# A minibinder against an LppP/LprE family lipoprotein

The binder covered a largely hydrophobic patch of strands, bordered by more polar loops, on an LppP/LprE family lipoprotein from Actinomycetes. It was a 71-residue design with an N-terminal loop and three helices. All structures and binding outcomes here were computed, and none was measured in an assay.

Target sequence: MPTYNDWAWSTAYADTSTYDSCASLSWIVLPIDGGTASSPYQIMLFHHGEYIGVTSDQMIGFFPEVERLDDETIQVTYKWPRDGESTAGASGRSVSVFTWDAITRAVVHSGEWPPTIDE

Starting binder: QFFFYNEAFEKSLRKLAEGNADDPEIREAVQEVLRALRRAEEGGYDSPEARAAINRAIQRLLEVLRRKQRQ

Predicted complex (target, then binder):
């Protein structure tokens, strides 16, 4: 049963328990490379179990926190280093919300993106 | 559009496969997704066939990931 304490051993494996083929929006955080706090991730999105894309046009460093708000809505809290901070001390937070919109049949983003992984 | 940021996803998948060079199950499942995405780029993402192929490949990748979690 891997945890973040065992990260180096299980970095290739995503937690698939967040996938829900019955939900209007569900997700999987896909670890891409590494086993550190800043290792890049993508967040895959699904509508009733069908893949609809990822949340970002680039891999995002730092493990995000993802919380279901309701059947069609998730909240993603991104972490990022403020100017002068080390990777381990990254205190920046940006909160985005992704909602499946049944009228437009698309995922709608609101809230803040992190300022990017590169400055 | 439904398939947001496919280019970024493809790049992420290639890095995932490179990081798991010694796991042929992950590499093959990733390659199947990449092939389906590339075909959809050529023929259009809104075709039912392209969507079905992408989803089949992704479900196979999820099955592989799920099994690896149990080990």
């Amino acid at each position: 049963m891997p945890t973040y304490n065992d990260w180096a051993w299980s970095t290739a494996y995503a937690d698939t328990s967040t996938y829900d083929s019955c939900a209007s929006l569900s997700w999987i955080v896909l670890p891409i490379d590494g086993g550190t706090a800043s290792s890049p991730y993508q967040i895959m999105l699904f509508h009733h179990g069908e893949y609809i894309g990822v949340t970002s046009d680039q891999m995002i460093g730092f493990f995000p926190e993802v919380e279901r708000l309701d059947d069609e809505t998730i909240q993603v809290t991104y972490k990022w280093p403020r100017d002068g901070e080390s990777t381990a001390g990254a205190s920046g937070r940006s909160v985005s919300v992704f909602t499946w919109d049944a009228i437009t049949r698309a995922v709608v983003h609101s809230g803040e993106w992190p300022p990017t992984i590169d400055e | 559009q439904f398939f947001f940021y496919n280019e970024a996803f493809e790049k992420s998948l290639r890095k995932l496969a490179e990081g798991n060079a010694d796991d042929p199950e992950i590499r093959e499942a990733v390659q199947e997704v990449l092939r389906a995405l590339r075909r959809a780029e050529e023929g259009g993402y809104d075709s039912p066939e392209a969507r079905a192929a992408i989803n089949r490949a992704i479900q196979r990748l999820l099955e592989v990931l799920r099994r690896k979690q149990r080990q």

Each candidate carried two swaps in the binder and was compared with the current lead, initially the starting design.

## The N-terminal loop and first helix

The first candidate combined Y5R and N20Y. Binder Tyr5 had lain along target Val54, Thr55, Ser56 and Asp57, while Asn20 grazed Ala12. Predicted engagement with the target faded. Tyr20 reached target Ala12 and Tyr13, but Arg5 found no stable partner, and binder Phe4 lost its backbone hydrogen bond to target Val54. A flexible arginine may have held the loop less well than a flat ring.

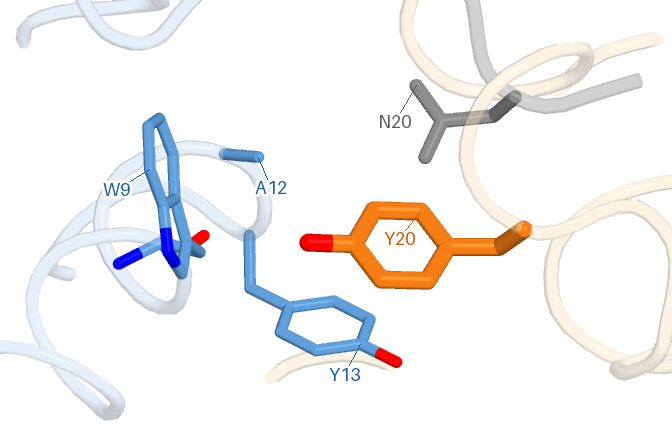
N20Y near target Trp9, Ala12 and Tyr13, with the old side chain gray, the new one orange and target residues blue. Here and below, any dashes link polar atoms that lie close in one sampled model; the text counts only contacts that most of the models share.

Next came S12L with I58V. Binder Ser12 had touched target Ile32 and Met59 and hydrogen-bonded to Gln42; Ile58 had rested on Met44, Phe46 and Tyr51. Binding-wise, the model rated this variant impaired. Leu12 met target Leu30, Ile32 and Gln42 but could not supply the hydrogen bond, and the shorter Val58 missed Met44. Either loss could have mattered.

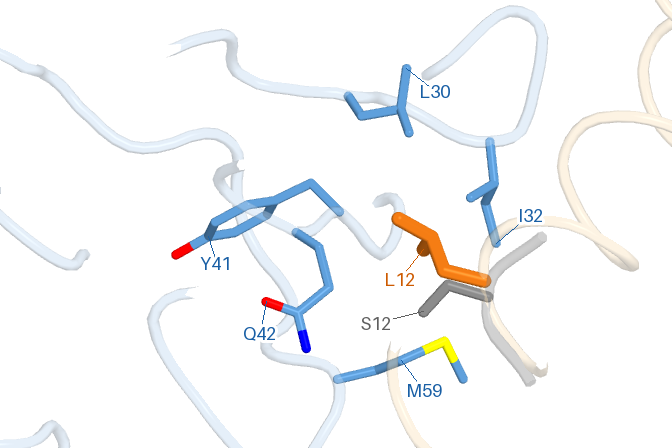
S12L among target Leu30, Ile32, Gln42 and Met59.

F9L and L16M replaced binder Phe9, which sat against target Met44, Tyr51 and Val54, and Leu16, which sat against Leu30 and Ile32. Put simply, the binder was predicted to stick about as before, and the lead stayed. Leu9 kept the same partners, while Met16 touched target Leu30 and made a backbone hydrogen bond with Ile32. Similar hydrophobic side chains apparently served here.

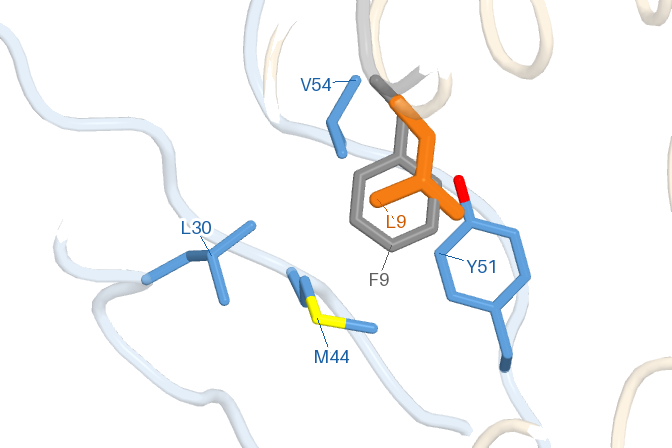
F9L beside target Leu30, Met44, Tyr51 and Val54.

## The third helix and the hydrophobic centre

Another candidate paired N20Y with Q69E. Binder Asn20 had only brushed target Ala12; Gln69 had contacted Asp15 and hydrogen-bonded to Thr16 and the backbone of Ala14. Relative to the current lead, computed binding improved, and both swaps were carried forward. Tyr20 lay against target Tyr13. Glu69 hydrogen-bonded to the side chain and backbone of target Thr16, despite the like charge of nearby Asp15. The aromatic contact and the strong acceptor were both plausible contributors.

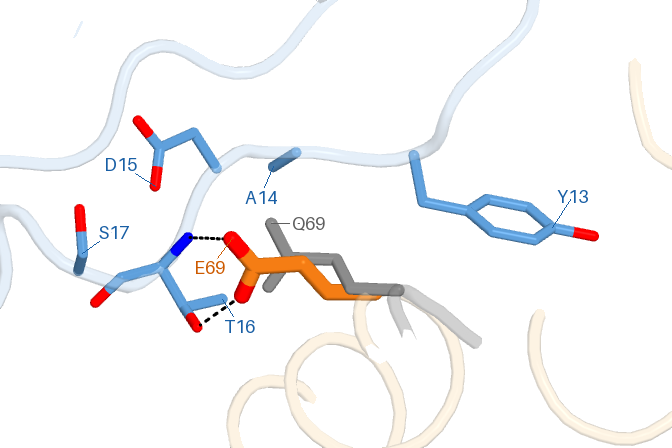
Q69E beside the target loop from Tyr13 to Ser17.

S12T was then tried with L65K. In the new lead, binder Ser12 only skimmed target Gln42, and Leu65 leaned on Ala14 and Thr16. Engagement was predicted to fade sharply. Thr12 pressed on target Leu30 and Gln42, Lys65 made only glancing contact, and binder Glu69 lost its bond to the target's Thr16 backbone. Lysine may have loosened this end of the helix, or the branched threonine may have fitted poorly.

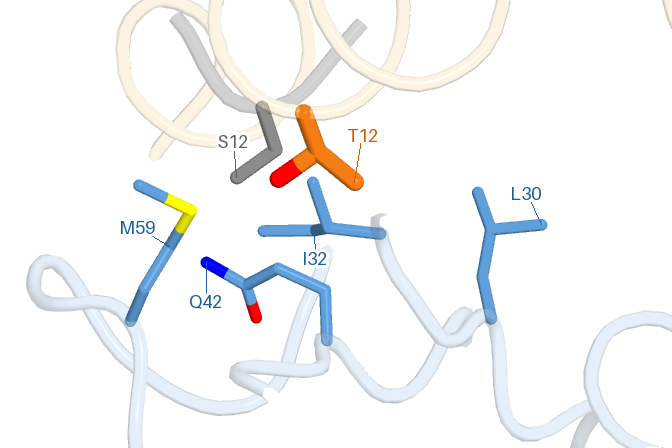
S12T among target Leu30, Ile32, Gln42 and Met59.

F3Y and L13F changed binder Phe3, lightly touching target Tyr51 and Gly53, and Leu13, resting on Leu30. Modelled binding was severely impaired. Tyr3 sat farther along the target, against Ser56 and Asp57 with a backbone bond to Val54, and Phe13 reached Met44 as well as Leu30. These extra contacts may have reflected a displaced loop or a crowded centre.

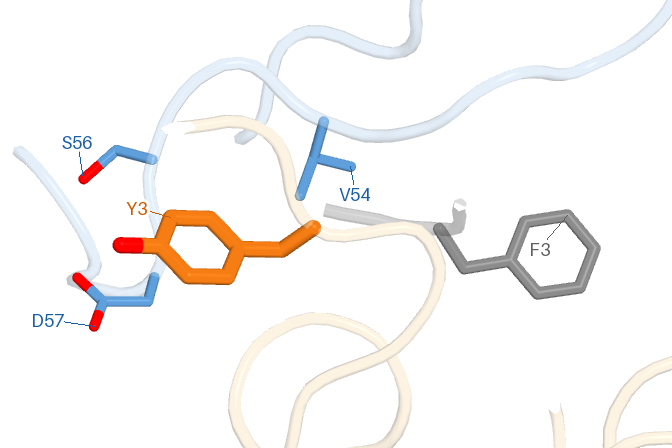
F3Y near target Val54, Ser56 and Asp57, with the old binder overlaid on the new pose.

The following candidate carried F9A and I54Y. Binder Phe9 had contacted target Leu30, Met44, Tyr51 and Val54, whereas Ile54 scarcely reached Tyr51. This binder was expected to stick far less tightly. Ala9 and Tyr54 each touched only target Tyr51. Removing the ring probably left a hydrophobic gap, although the bulkier Tyr54 could have shared the blame.

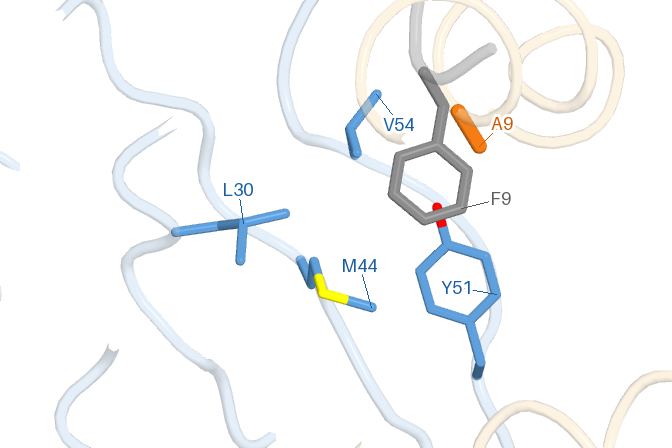
F9A beside target Leu30, Met44, Tyr51 and Val54.

D23S came with the reversion E69Q. Binder Asp23 had no lasting target contact, and Glu69 was hydrogen-bonded to target Thr16. Against the current lead, predicted binding deteriorated. Ser23 also lacked a partner; Gln69 bonded to the target's Thr16 side chain and Ala14 backbone, but not the Thr16 backbone. This was consistent with a preference for glutamate, without ruling out an effect of D23S.

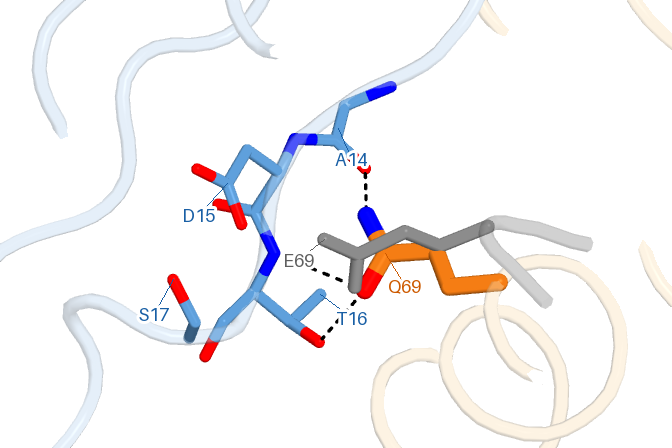
E69Q beside target Ala14, Asp15, Thr16 and Ser17.

F9L returned alongside K68F. Binder Phe9 had covered target Leu30, Met44, Tyr51 and Val54, while Lys68 had no steady partner. Modelled engagement remained about level, and neither swap was kept. Leu9 retained only target Val54, and Phe68 found nothing to hold. Leucine again seemed tolerable, though its reduced contacts did not explain why.

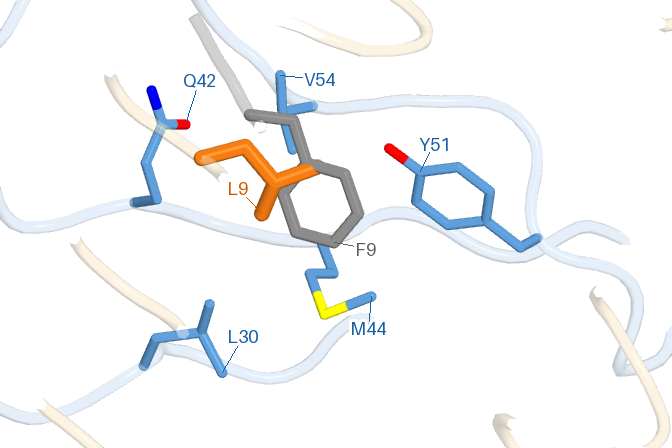
F9L among target Leu30, Gln42, Met44, Tyr51 and Val54.

## The rim of the interface

F3K and K15L altered binder Phe3, at the fringe of target Tyr51 and Gly53, and Lys15, which lay on Ile32. Binding-wise, the prediction was for an impaired variant. Lys3 made no stable contact, while Leu15 touched target Ile32 and Met59. Even a lightly engaged ring may have helped seat the loop, and losing a positive charge near target Asp33 was another possible cost.

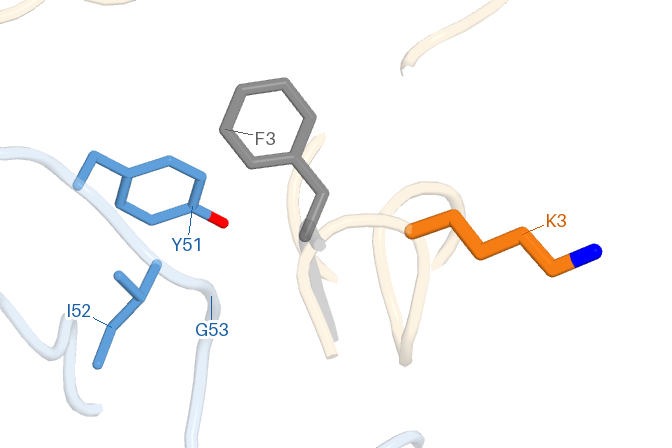
F3K near target Tyr51, Ile52 and Gly53.

Y20H was combined with L61F. Binder Tyr20 had rested on target Tyr13, and Leu61 had made no steady target contact. Put simply, the pair was predicted to make the binder stick more tightly, and this candidate became the current lead. His20 preserved the contact with target Tyr13, and Phe61 reached Leu30. The longer reach onto a hydrophobic residue was a likely explanation, although neither swap was tested alone.

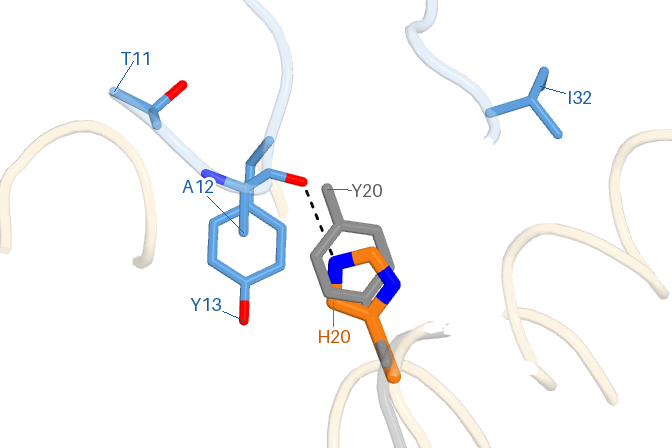
Y20H near target Thr11, Ala12, Tyr13 and Ile32.

K11R and E18G replaced binder Lys11, which touched target Met59, and Glu18, which had no regular partner. Relative to the current lead, computed binding deteriorated greatly. Arg11 formed a salt bridge with target Asp33, and Gly18 made no steady contact. The pose shifted, and binder Phe4 lost its backbone bonds to target Ile52 and Val54. Glycine may have destabilized the first helix, or the salt bridge may have drawn the binder out of place.

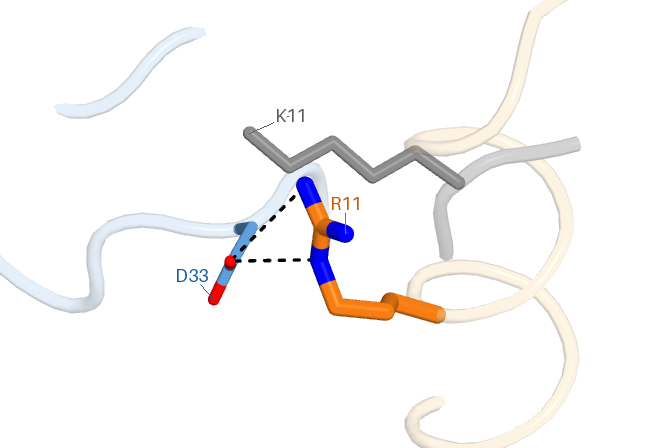
K11R near target Asp33, with the old binder overlaid on the new pose.

## The strand face and its edge

The next candidate carried S12Y and I58F. Binder Ser12 had touched target Ile32 and Met59 and hydrogen-bonded to Gln42; Ile58 had met Met44 and Tyr51. Predicted engagement weakened. Tyr12 spread widely, bonding to the target backbone from Leu30 to Ile32, and Phe58 added Phe46. However, binder Lys15 lost its salt bridge with target Asp33 and its contact with Met59. The larger rings may have gained contacts at a neighbour's expense.

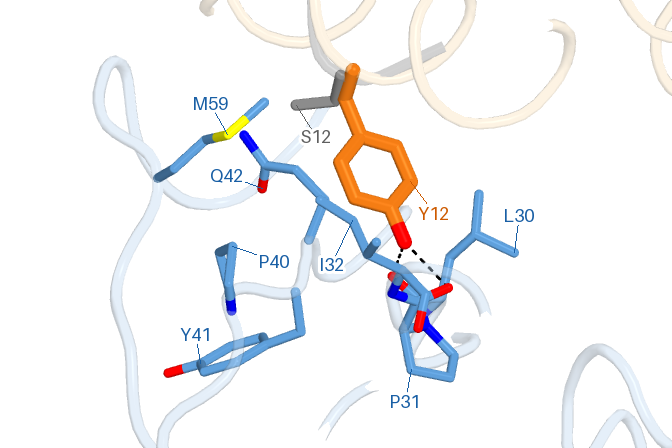
S12Y among target Leu30, Pro31, Ile32, Tyr41, Gln42 and Met59.

Q1N and F9M changed binder Gln1, which brushed target Arg105, and Phe9, which lay on Met44, Tyr51 and Val54. Modelled binding was essentially unchanged, so the lead stood. Asn1 had no stable contact, and Met9 kept target Met44 and Val54. Like leucine, methionine seemed to supply enough hydrophobic bulk.

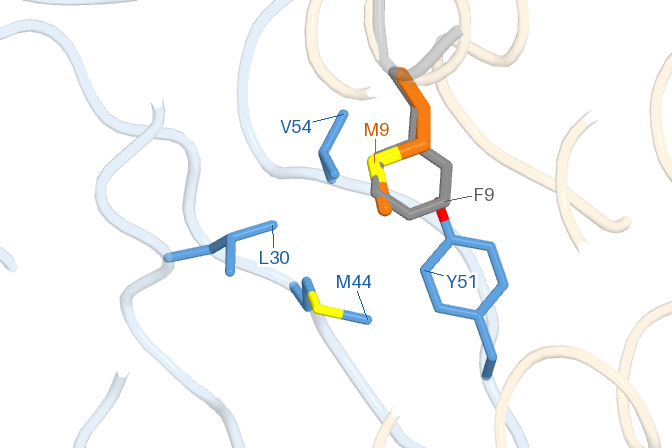
F9M beside target Leu30, Met44, Tyr51 and Val54.

Y5H was paired with L62W. Binder Tyr5 had spanned target Val54 to Asp57, and Leu62 had nestled among Tyr19, Ile28 and Phe46. This binder was expected to stick much less tightly. His5 lost steady contact, Trp62 traded target Phe46 for Thr16, and binder Phe4 lost its backbone bonds to target Ile52 and Val54. The loop probably lacked an anchor, and tryptophan may have been too large for its pocket.

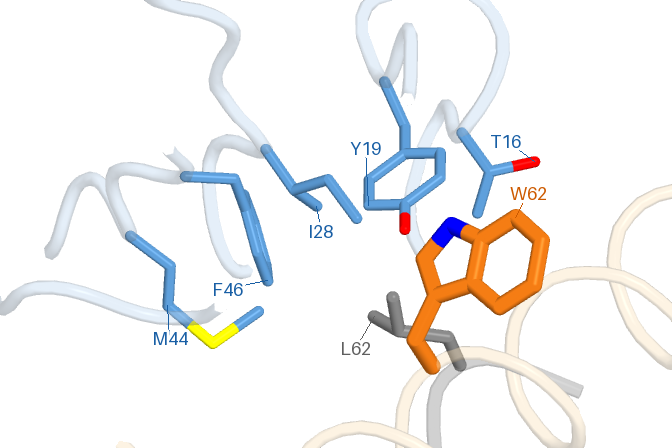
L62W among target Thr16, Tyr19, Ile28, Met44 and Phe46.

Y5V and L65V shortened binder Tyr5, lying along target Val54 to Asp57, and Leu65, now resting on Tyr13. Compared with the current lead, predicted binding declined. Val5 reached only target Val54 and Asp57, and Val65 moved to Ala14 and Thr16. As in every candidate that replaced Tyr5, binder Phe4 lost its backbone bond to target Val54, suggesting that the tyrosine supported this pairing.

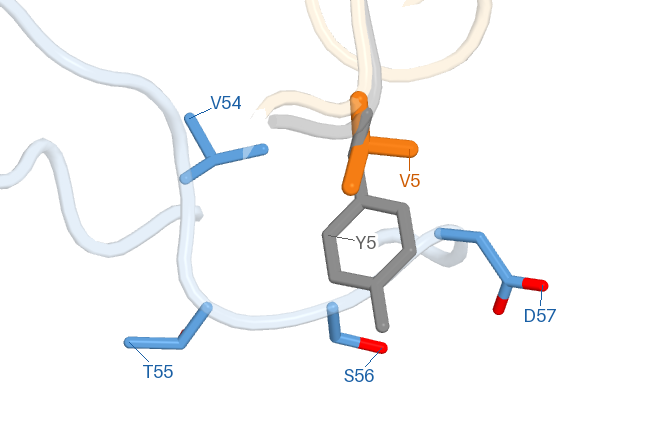
Y5V beside target Val54, Thr55, Ser56 and Asp57.

## What the predictions favored

The best design was the Y20H/L61F candidate, which differed from the start by N20H, L61F and Q69E. It was predicted to bind far better than the starting design, with a confidently modelled interface.

Final binder: QFFFYNEAFEKSLRKLAEGHADDPEIREAVQEVLRALRRAEEGGYDSPEARAAINRAIQRFLEVLRRKERQ

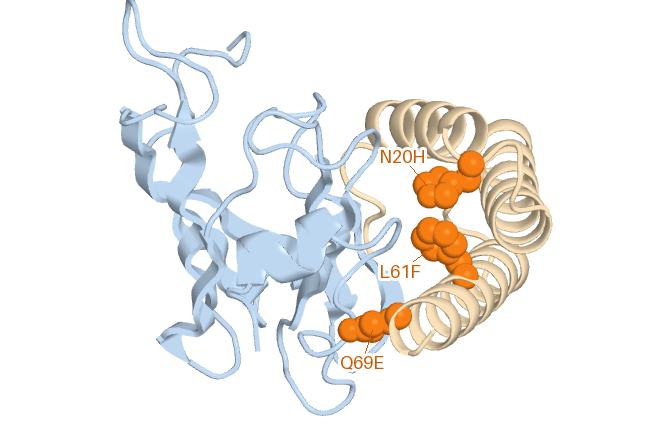
The final complex, with the target pale blue, the binder pale orange and side chains that differ from the start as orange spheres.

Because swaps came in pairs, preferences at single positions remained inferences. At the strand edge, the predictions favored backbone pairing of binder Phe4 with target Ile52 and Val54, flanked by Phe3 and Tyr5. In the centre, they favored a sizeable hydrophobic residue at binder position 9 (Phe, Leu or Met), Ile58 over target Met44 and Tyr51, Phe61 on Leu30, and Leu62 among Tyr19, Ile28 and Phe46. Binder Asn55 and Gln59, never varied, added hydrogen bonds to the target backbone at Tyr51 and Gly49.

Around the rim, the predictions favored a small Ser12 by target Gln42, Lys15 by Asp33, a ring at binder position 20 and Leu65 against Tyr13, and Glu69 bonded to Thr16. They disfavored candidates that replaced binder Tyr5, enlarged Ser12 or Leu62, cut Phe9 to alanine or put glycine in the first helix. New contacts were best avoided when they came at the cost of the backbone pairing or an established salt bridge.